The target is an ABM domain-containing protein from Thermotogae.

Target sequence: MYVAVMRYHFREESLERACRIWKEAVLERATGREGFIRAFIMTANGGKALAVGMWEDKRYADEFMKTGVFKELLSDFTDMMVANPEHEAYEMKFSSEKY

Starting nanobody, numbered sequentially along the chain: QVQLQESGGGLVQAGGSLRLSCAASGNISGIITMGWYRQAPGKERELVASITRRGVEIYADSVKGRFTISRDNAKNTVYLQMNSLKPEDTAVYYCAAKELVGANPDYGTFDIKLYWGQGTQVTVSS

Structure prediction before any mutation:
Amino acid sequence: MYVAVMRYHFREESLERACRIWKEAVLERATGREGFIRAFIMTANGGKALAVGMWEDKRYADEFMKTGVFKELLSDFTDMMVANPEHEAYEMKFSSEKY
Amino acid sequence: QVQLQESGGGLVQAGGSLRLSCAASGNISGIITMGWYRQAPGKERELVASITRRGVEIYADSVKGRFTISRDNAKNTVYLQMNSLKPEDTAVYYCAAKELVGANPDYGTFDIKLYWGQGTQVTVSS
């Protein structure tokens, strides 16, 4: 299982709106795609957000990213962020949920 | 390279309206956001309003409900409709564009390059 993580640094006043934009751009477009498992975004104090996408395989995540979703999010977020986001990828080793 | 052409500034009485225009030209394919900043004497330049490629609008709290940003994609032009103007709105207004450079489909390296217009004076008399 391939897990993509994006760490965002939003202005505090923009955090709620940024999460709604992410929901519309990512959740609505990824749901139902081949190899998609689930996605979610989490927030913390200080404008912090952590967006997570889970895929059966990296190939499916790469195909979704080729649709240009990341560039669209950057366009929408450009005046909402205080720093560039950081991207990391992981392989799921163990989970309490069956997937 | 991106060029920004501004127009529409001037002198207006309080309560009046002005409409600013900014046209972008040159290599504009990488422009992701256009908007307006302003700078009053002795103050820092501040964001007034911006609009993204997908039409996401952002306004400073001080102008919400009075100013409206809009865009004509065919002309690569943004407009700032300024209504109910106050003396506190007096400033030099700058058009700005943000270009996404070095963007990488795999989340690699990217940067934001900022372009400025020459500025246009808006003066609101009491």

Nothing here was measured: all structures and effects on binding are computed predictions.

Round 1 mutates the binder with T33V+T52Q+I58M. In CDR1, T33 rests on target T78. In CDR2, T52 touches target S75 and hydrogen-bonds to D76, while I58 lies against target D79 and M80. Predicted affinity is greatly diminished versus the parent sequence, here the starting design, which stays. The variant cannot be placed reliably on the target. Longer side chains at 52 and 58 may fit poorly, but the mutations cannot be judged separately.

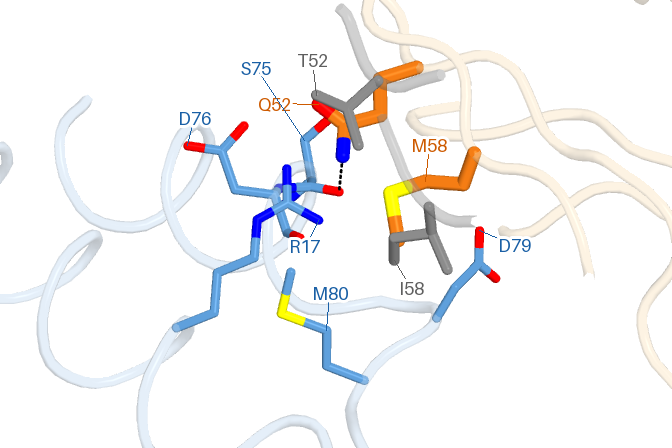
T52Q and I58M near target S75, D76, D79 and M80, with old side chains in gray, new ones in orange and target residues in blue. Dashes in these pictures mark polar contacts in a single prediction; the text goes by what most predictions agree on, which may be fewer bonds.

Round 2 tries I32S+T33E+S50Y+L100V. Binder I32 meets target S75, T33 touches target T78, S50 hydrogen-bonds to target D79, and L100 in CDR3 covers target K71 and L74. The variant's predicted grip is looser than before, and it is dropped. No dependable binding position emerges. A glutamate near the acidic target D79 and a bulky ring in place of its serine partner are both plausible causes.

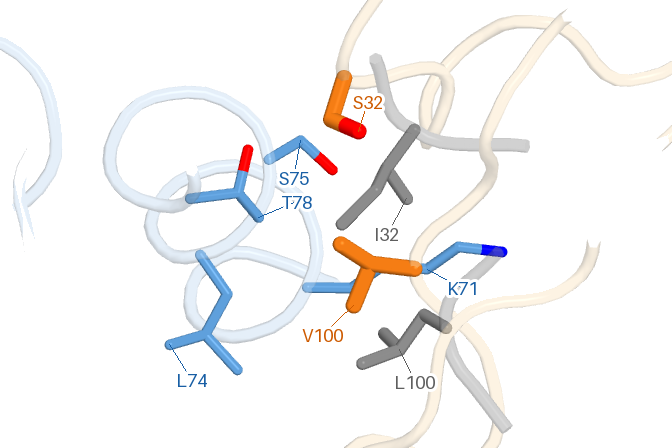
L100V and I32S beside target K71, L74, S75 and T78.

Round 3 is T33S+R54K+Y107V+F110L. Binder T33 contacts target T78, and R54 forms a salt bridge with target D76. In CDR3, Y107 lies on target M6, M65, F70 and H87, and F110 on target F70, L74, N84 and P85. Binding is expected to hold, and the parent sequence stays. The binder shifts: S33 hydrogen-bonds to target D79 and K54 pairs with target E72 and D76, while V107 only grazes the target and L110 keeps just target L74. The polar gains may offset the lost aromatic packing.

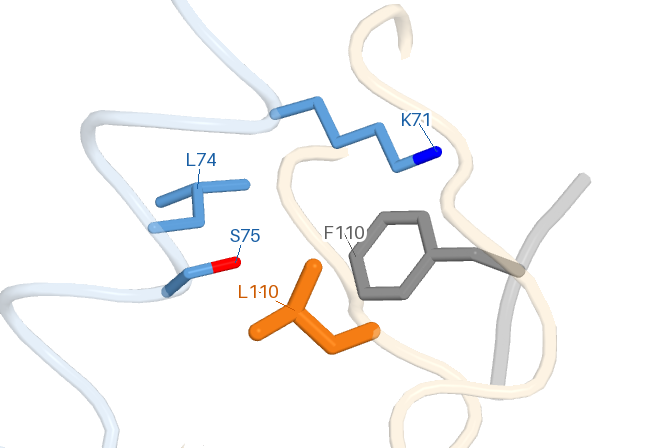
F110L near target K71, L74 and S75, with the old binder laid onto the new pose.

Round 4 brings T52K+I58V to CDR2, where T52 contacts target S75 and D76, and I58 target D79 and M80. The binder is predicted to bind as before, so neither mutation is kept. In a shifted pose, K52 hydrogen-bonds to target T78 and forms a salt bridge with D79. V58 loses steady contact, however, and binder S50 gives up its bond to target D79, suggesting an exchange of contacts with no net gain.

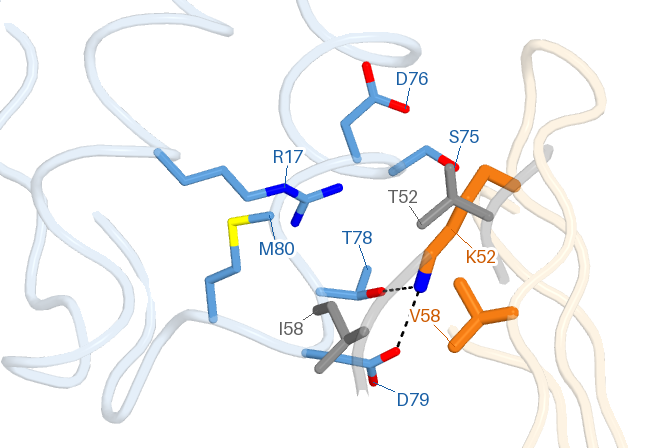
T52K and I58V with target S75, D76, T78, D79 and M80.

Round 5 combines T52I+I58G+Y107E. These replace the binder's hydrogen bond to target D76, its packing on target D79 and M80, and the ring on target M6, M65, F70 and H87. The mutations make predicted binding much weaker and are discarded. The variant finds no convincing pose. Removing a hydroxyl and a hydrophobic side chain while putting a charge on a largely nonpolar patch probably costs too much at once.

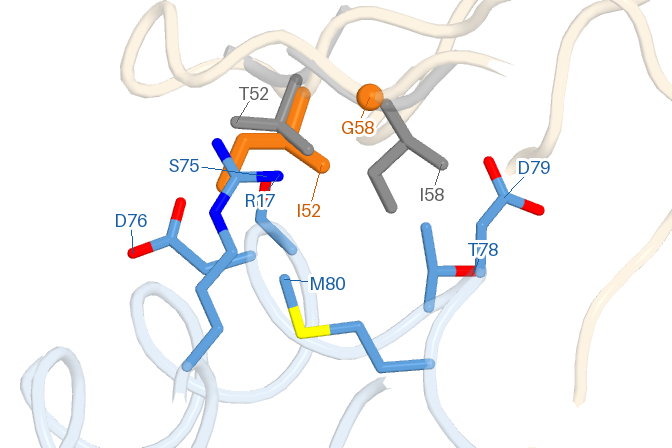
T52I and I58G near target S75, D76, D79 and M80, with the variant laid onto the earlier design's pose.

Round 6 tests I58V+A103F+G108L. Binder I58 sits on target D79 and M80, while A103 and G108 in CDR3 make no lasting contact. Predicted affinity is improved, and this variant becomes the parent sequence. V58 keeps the isoleucine's partners, F103 leans on target K71, and L108 covers target M6, M65 and H87, displacing binder Y107 from M65. Binder R54 also gains a salt bridge to target E72. The added hydrophobic surface in CDR3 is a likely contributor, though no mutation is isolated.

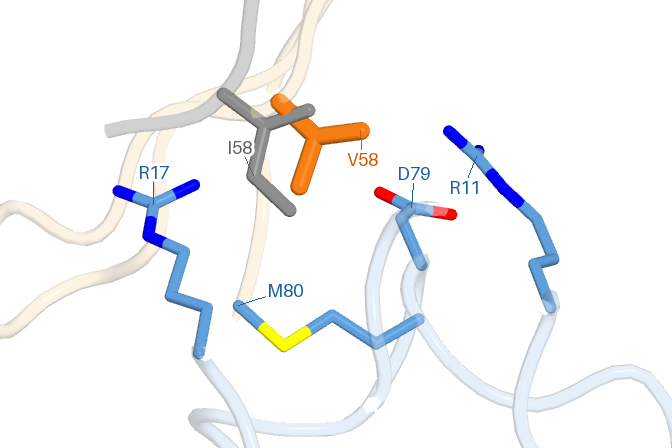
I58V beside target R11, R17, D79 and M80.

Round 7 adds T33S+V56I. Binder T33 rests against target T78, and V56 in CDR2 against target D76. The modelled grip is tighter than before, and both mutations join the parent sequence. S33 hydrogen-bonds to target D79, as in round 3, and I56 reaches target I21 while staying on D76. The small hydroxyl seems to suit the carboxylate, and the extra carbon finds a hydrophobic partner. Either could account for the gain.

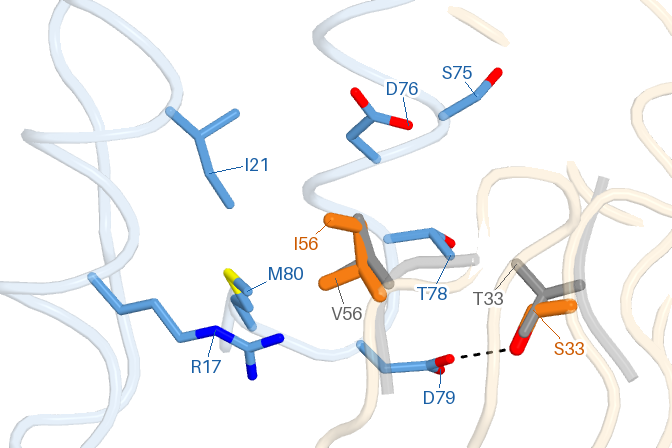
V56I and T33S with target I21, D76, T78 and D79.

Round 8 introduces D106R+Y107R in CDR3, where both old residues now only brush target H87. For this pair, binding is expected to hold, and the parent sequence is unchanged. The arginines also just skim target H87. These positions appear to lie at the rim of the interface, where even a charge reversal matters little.

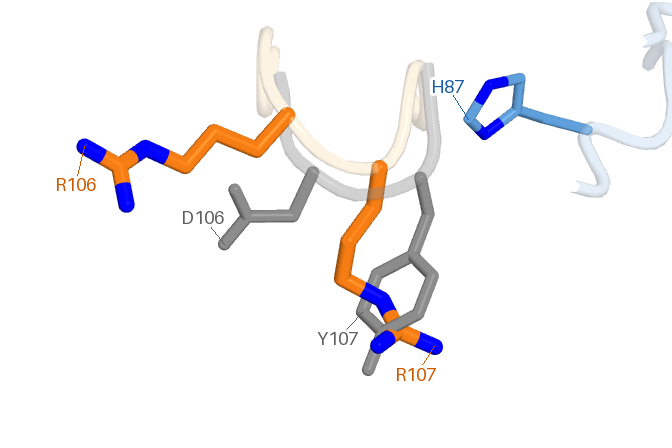
D106R and Y107R next to target H87.

Round 9 is I32L+R54N+L108W+F110V. Binder I32 touches target S75 and T78, and R54 has salt bridges to target E72 and D76. L108 lies on target M6, M65, F70 and H87, and F110 on target L74. The binder is now predicted to bind less readily, and the variant is set aside. L32 and W108 keep the same partners and V110 adds target F70, but N54 offers only a hydrogen bond to target D76. Losing the positive charge beside this acidic pair is the likeliest cause, since lysine was tolerated there in round 3.

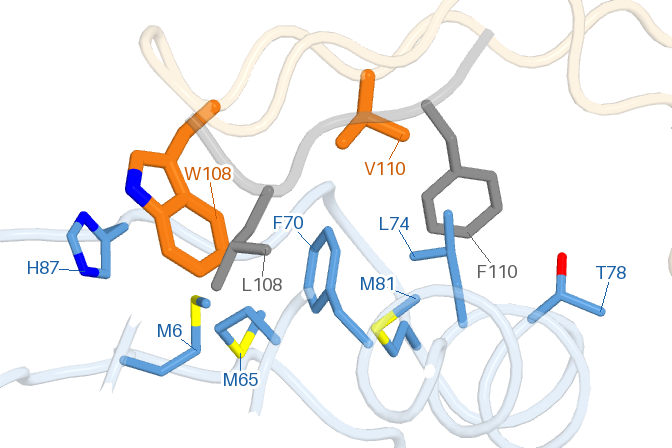
L108W and F110V against target M6, M65, F70, L74 and H87.

Round 10 changes CDR3 with F103L+D106R+Y107R+F110M. Binder F103 contacts target K71, D106 and Y107 graze target H87, and F110 touches target L74. The mutations make predicted binding no different and are not carried forward. L103 stays on target K71, R106 makes a backbone hydrogen bond to target H87, R107 remains peripheral, and M110 spreads over target L74, S75 and T78. Neither 103 nor 110 appears to need an aromatic ring.

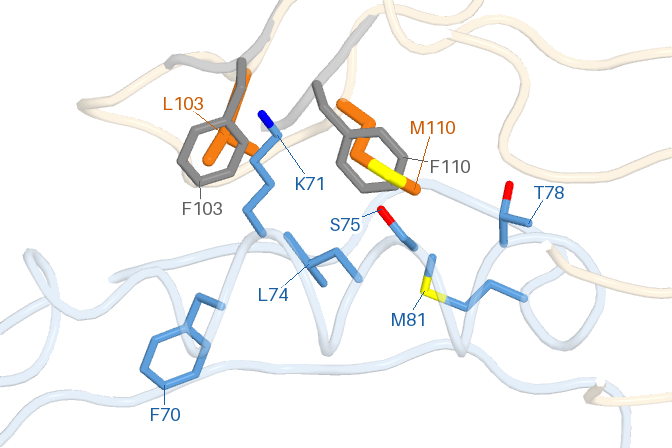
F110M and F103L with target K71, L74, S75 and T78.

Round 11 tries S33N+T52N+P105V. Binder S33 hydrogen-bonds to target D79, T52 rests on target D76, and P105 in CDR3 hardly reaches target M65. Predicted affinity is retained, and the parent sequence stays. N33 preserves the bond to target D79, N52 hydrogen-bonds to target S75 and D76, and V105 settles on target M65. Short amides seem compatible with this polar stretch, although binder I32, S50 and R54 each lose some packing.

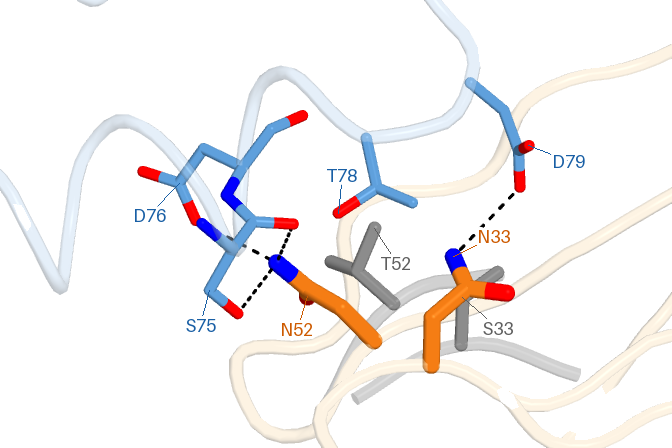
T52N and S33N beside target S75, D76, T78 and D79.

Round 12 is N104D+L108G in CDR3. N104 has no stable contact, whereas L108 covers target M6, M65, F70 and H87. The variant's predicted grip is no tighter or looser than before, and it is not kept. Neither new residue engages the target, but binder F103 gains target L74 and binder F110 gains target N84 and P85. The loop may be compensating, so the leucine looks dispensable in this setting.

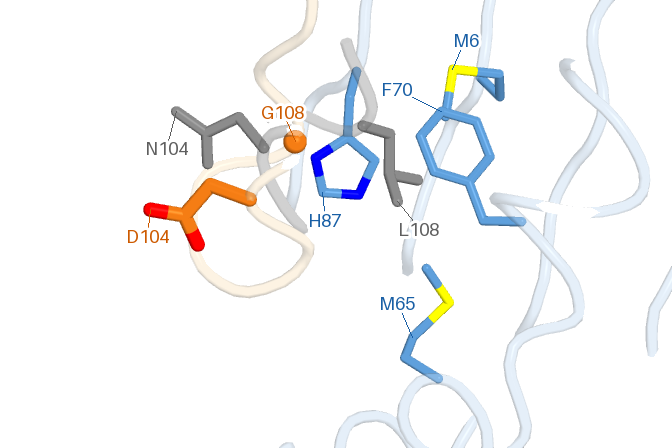
L108G and N104D near target M6, M65, F70 and H87.

Round 13 tests K98T+L108T. Binder K98 in CDR3 hydrogen-bonds to the backbone and side chain of target T78 and forms a salt bridge with D79. L108 again starts on target M6, M65, F70 and H87. Binding is expected to fall sharply, and the parent sequence stands. T98 merely touches target T78, and T108 scarcely reaches target H87. Because removing the leucine was tolerated in round 12, the lysine's lost polar bonds are the more probable explanation.

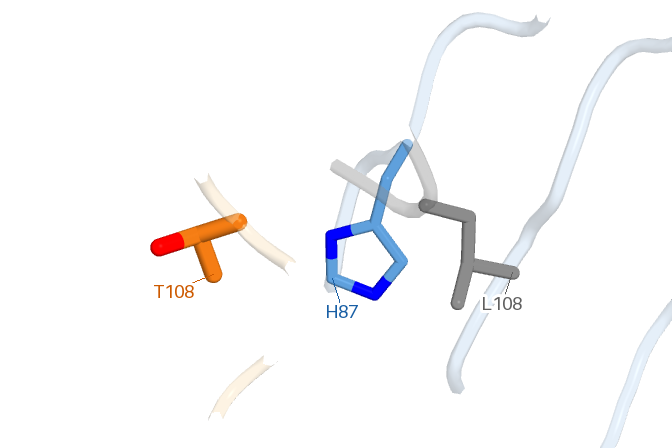
L108T near target H87, with the old binder laid onto the new pose.

Round 14 applies E57T+Y107R+T109R+F110L. Binder E57 in CDR2 hydrogen-bonds through its backbone to target R17. Y107 brushes target H87, T109 has no steady partner, and F110 sits on target L74. The binder is now predicted to bind more readily, and this becomes the parent sequence. T57 keeps the backbone bond and R107 stays marginal, while R109 reaches target N84 and L110 lies along target K71, L74 and S75. That wider packing may help, as may added positive charge near an acidic surface, but the contributions are not separated.

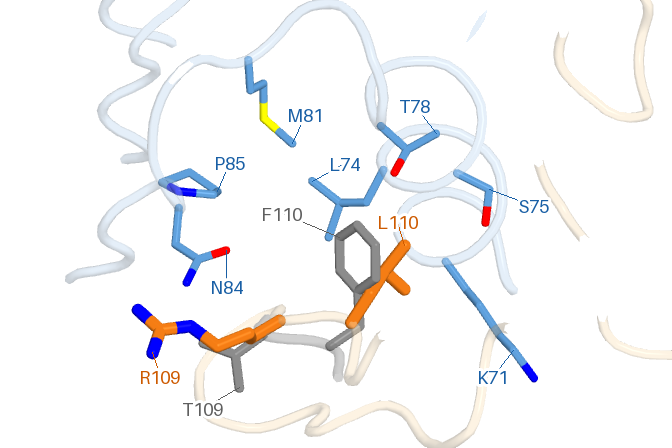
F110L and T109R with target K71, L74, S75 and N84.

Round 15 makes L100F+F103M+P105V+L108Q in CDR3. L100 and F103 both touch target K71, P105 grazes target M65, and L108 covers target M6, M65, F70 and H87. The set makes predicted binding weaker and is dropped. F100 and M103 remain on target K71, with M103 adding F70. V105 loses contact, Q108 slips off target F70, and binder V58 leaves target M80. An amide may sit poorly on the nonpolar patch, but the contacts do not clearly explain the decline.

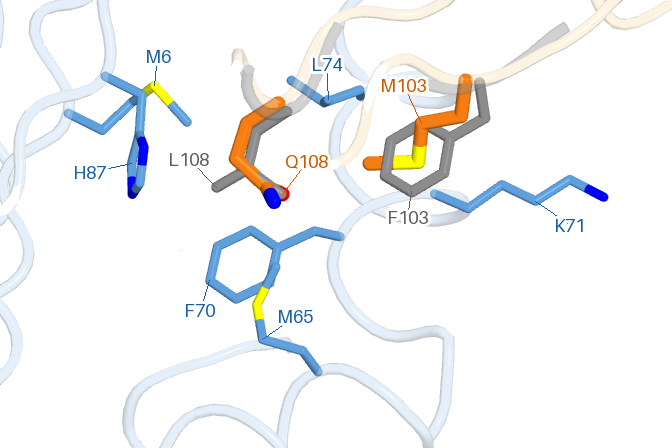
L108Q and F103M against target M6, M65, F70, K71 and H87.

Round 16 is S50I+T52I+I56G+R107K. Binder S50 hydrogen-bonds to target D79, T52 lightly touches target S75, D76, T78 and D79, I56 lies on target I21 and D76, and R107 skims target H87. Predicted affinity is greatly diminished, and the parent sequence stays. I50 and I52 press on target D79 and D76 without hydrogen bonds, G56 loses target I21, and K107 has no steady contact. Nonpolar groups against carboxylates, together with the lost packing at 56, probably explain the drop.

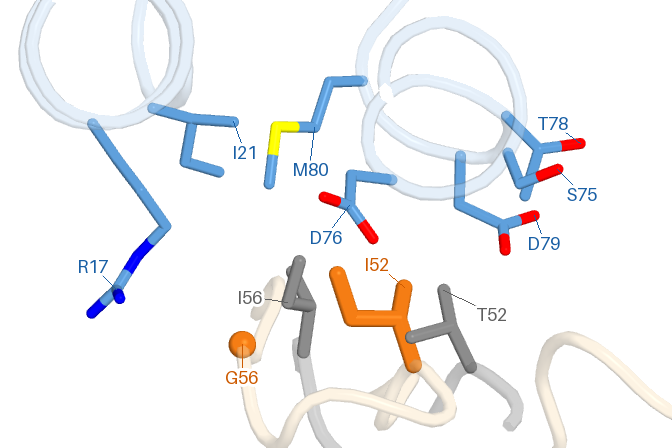
T52I and I56G with target R17, I21, D76 and D79.

The best design is the round 14 variant, which also carries the mutations from rounds 6 and 7. It has a confidently modelled interface and is predicted to bind far better than the start.

Final sequence: QVQLQESGGGLVQAGGSLRLSCAASGNISGIISMGWYRQAPGKERELVASITRRGITVYADSVKGRFTISRDNAKNTVYLQMNSLKPEDTAVYYCAAKELVGFNPDRLRLDIKLYWGQGTQVTVSS

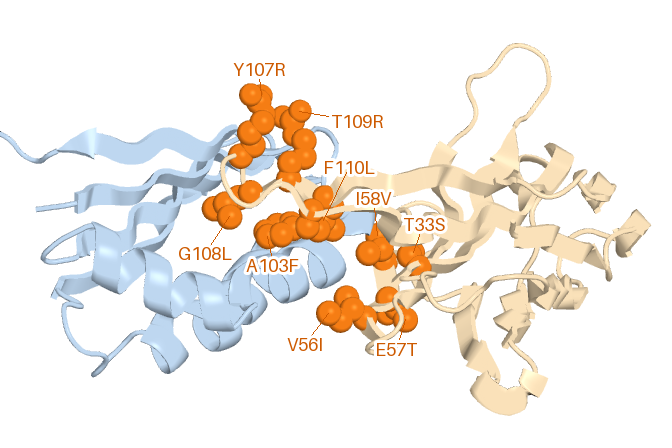
The final complex, with the target in pale blue, the binder in pale orange and side chains that differ from the start as orange spheres.

The predictions favor a binder that meets the target's acidic, helical stretch with positive charge and small polar groups. That means lysine at binder 98 for target T78 and D79, and arginine or lysine at 54 for target E72 and D76. Serine at binder 33 and 50 hydrogen-bonds to target D79. Asparagine is tolerated at 33, and 52 accepts threonine, asparagine or lysine.

Around this center, they favor hydrophobic side chains: isoleucine at binder 56 for target I21, valine at 58 for target M80, and leucine or phenylalanine at 103 with leucine at 100 and 110 along target K71 to S75. Leucine at binder 108 suits the target's M6, M65 and F70 patch but appears optional, and 106 and 107 become permissive once it is in place.

The mutations to avoid, all inferred from combinations, are those that remove the charge at binder 98 or 54, put bulky or nonpolar residues at 50, place isoleucine at 52 or an acid at 33, or strip 56 or 58 down to glycine.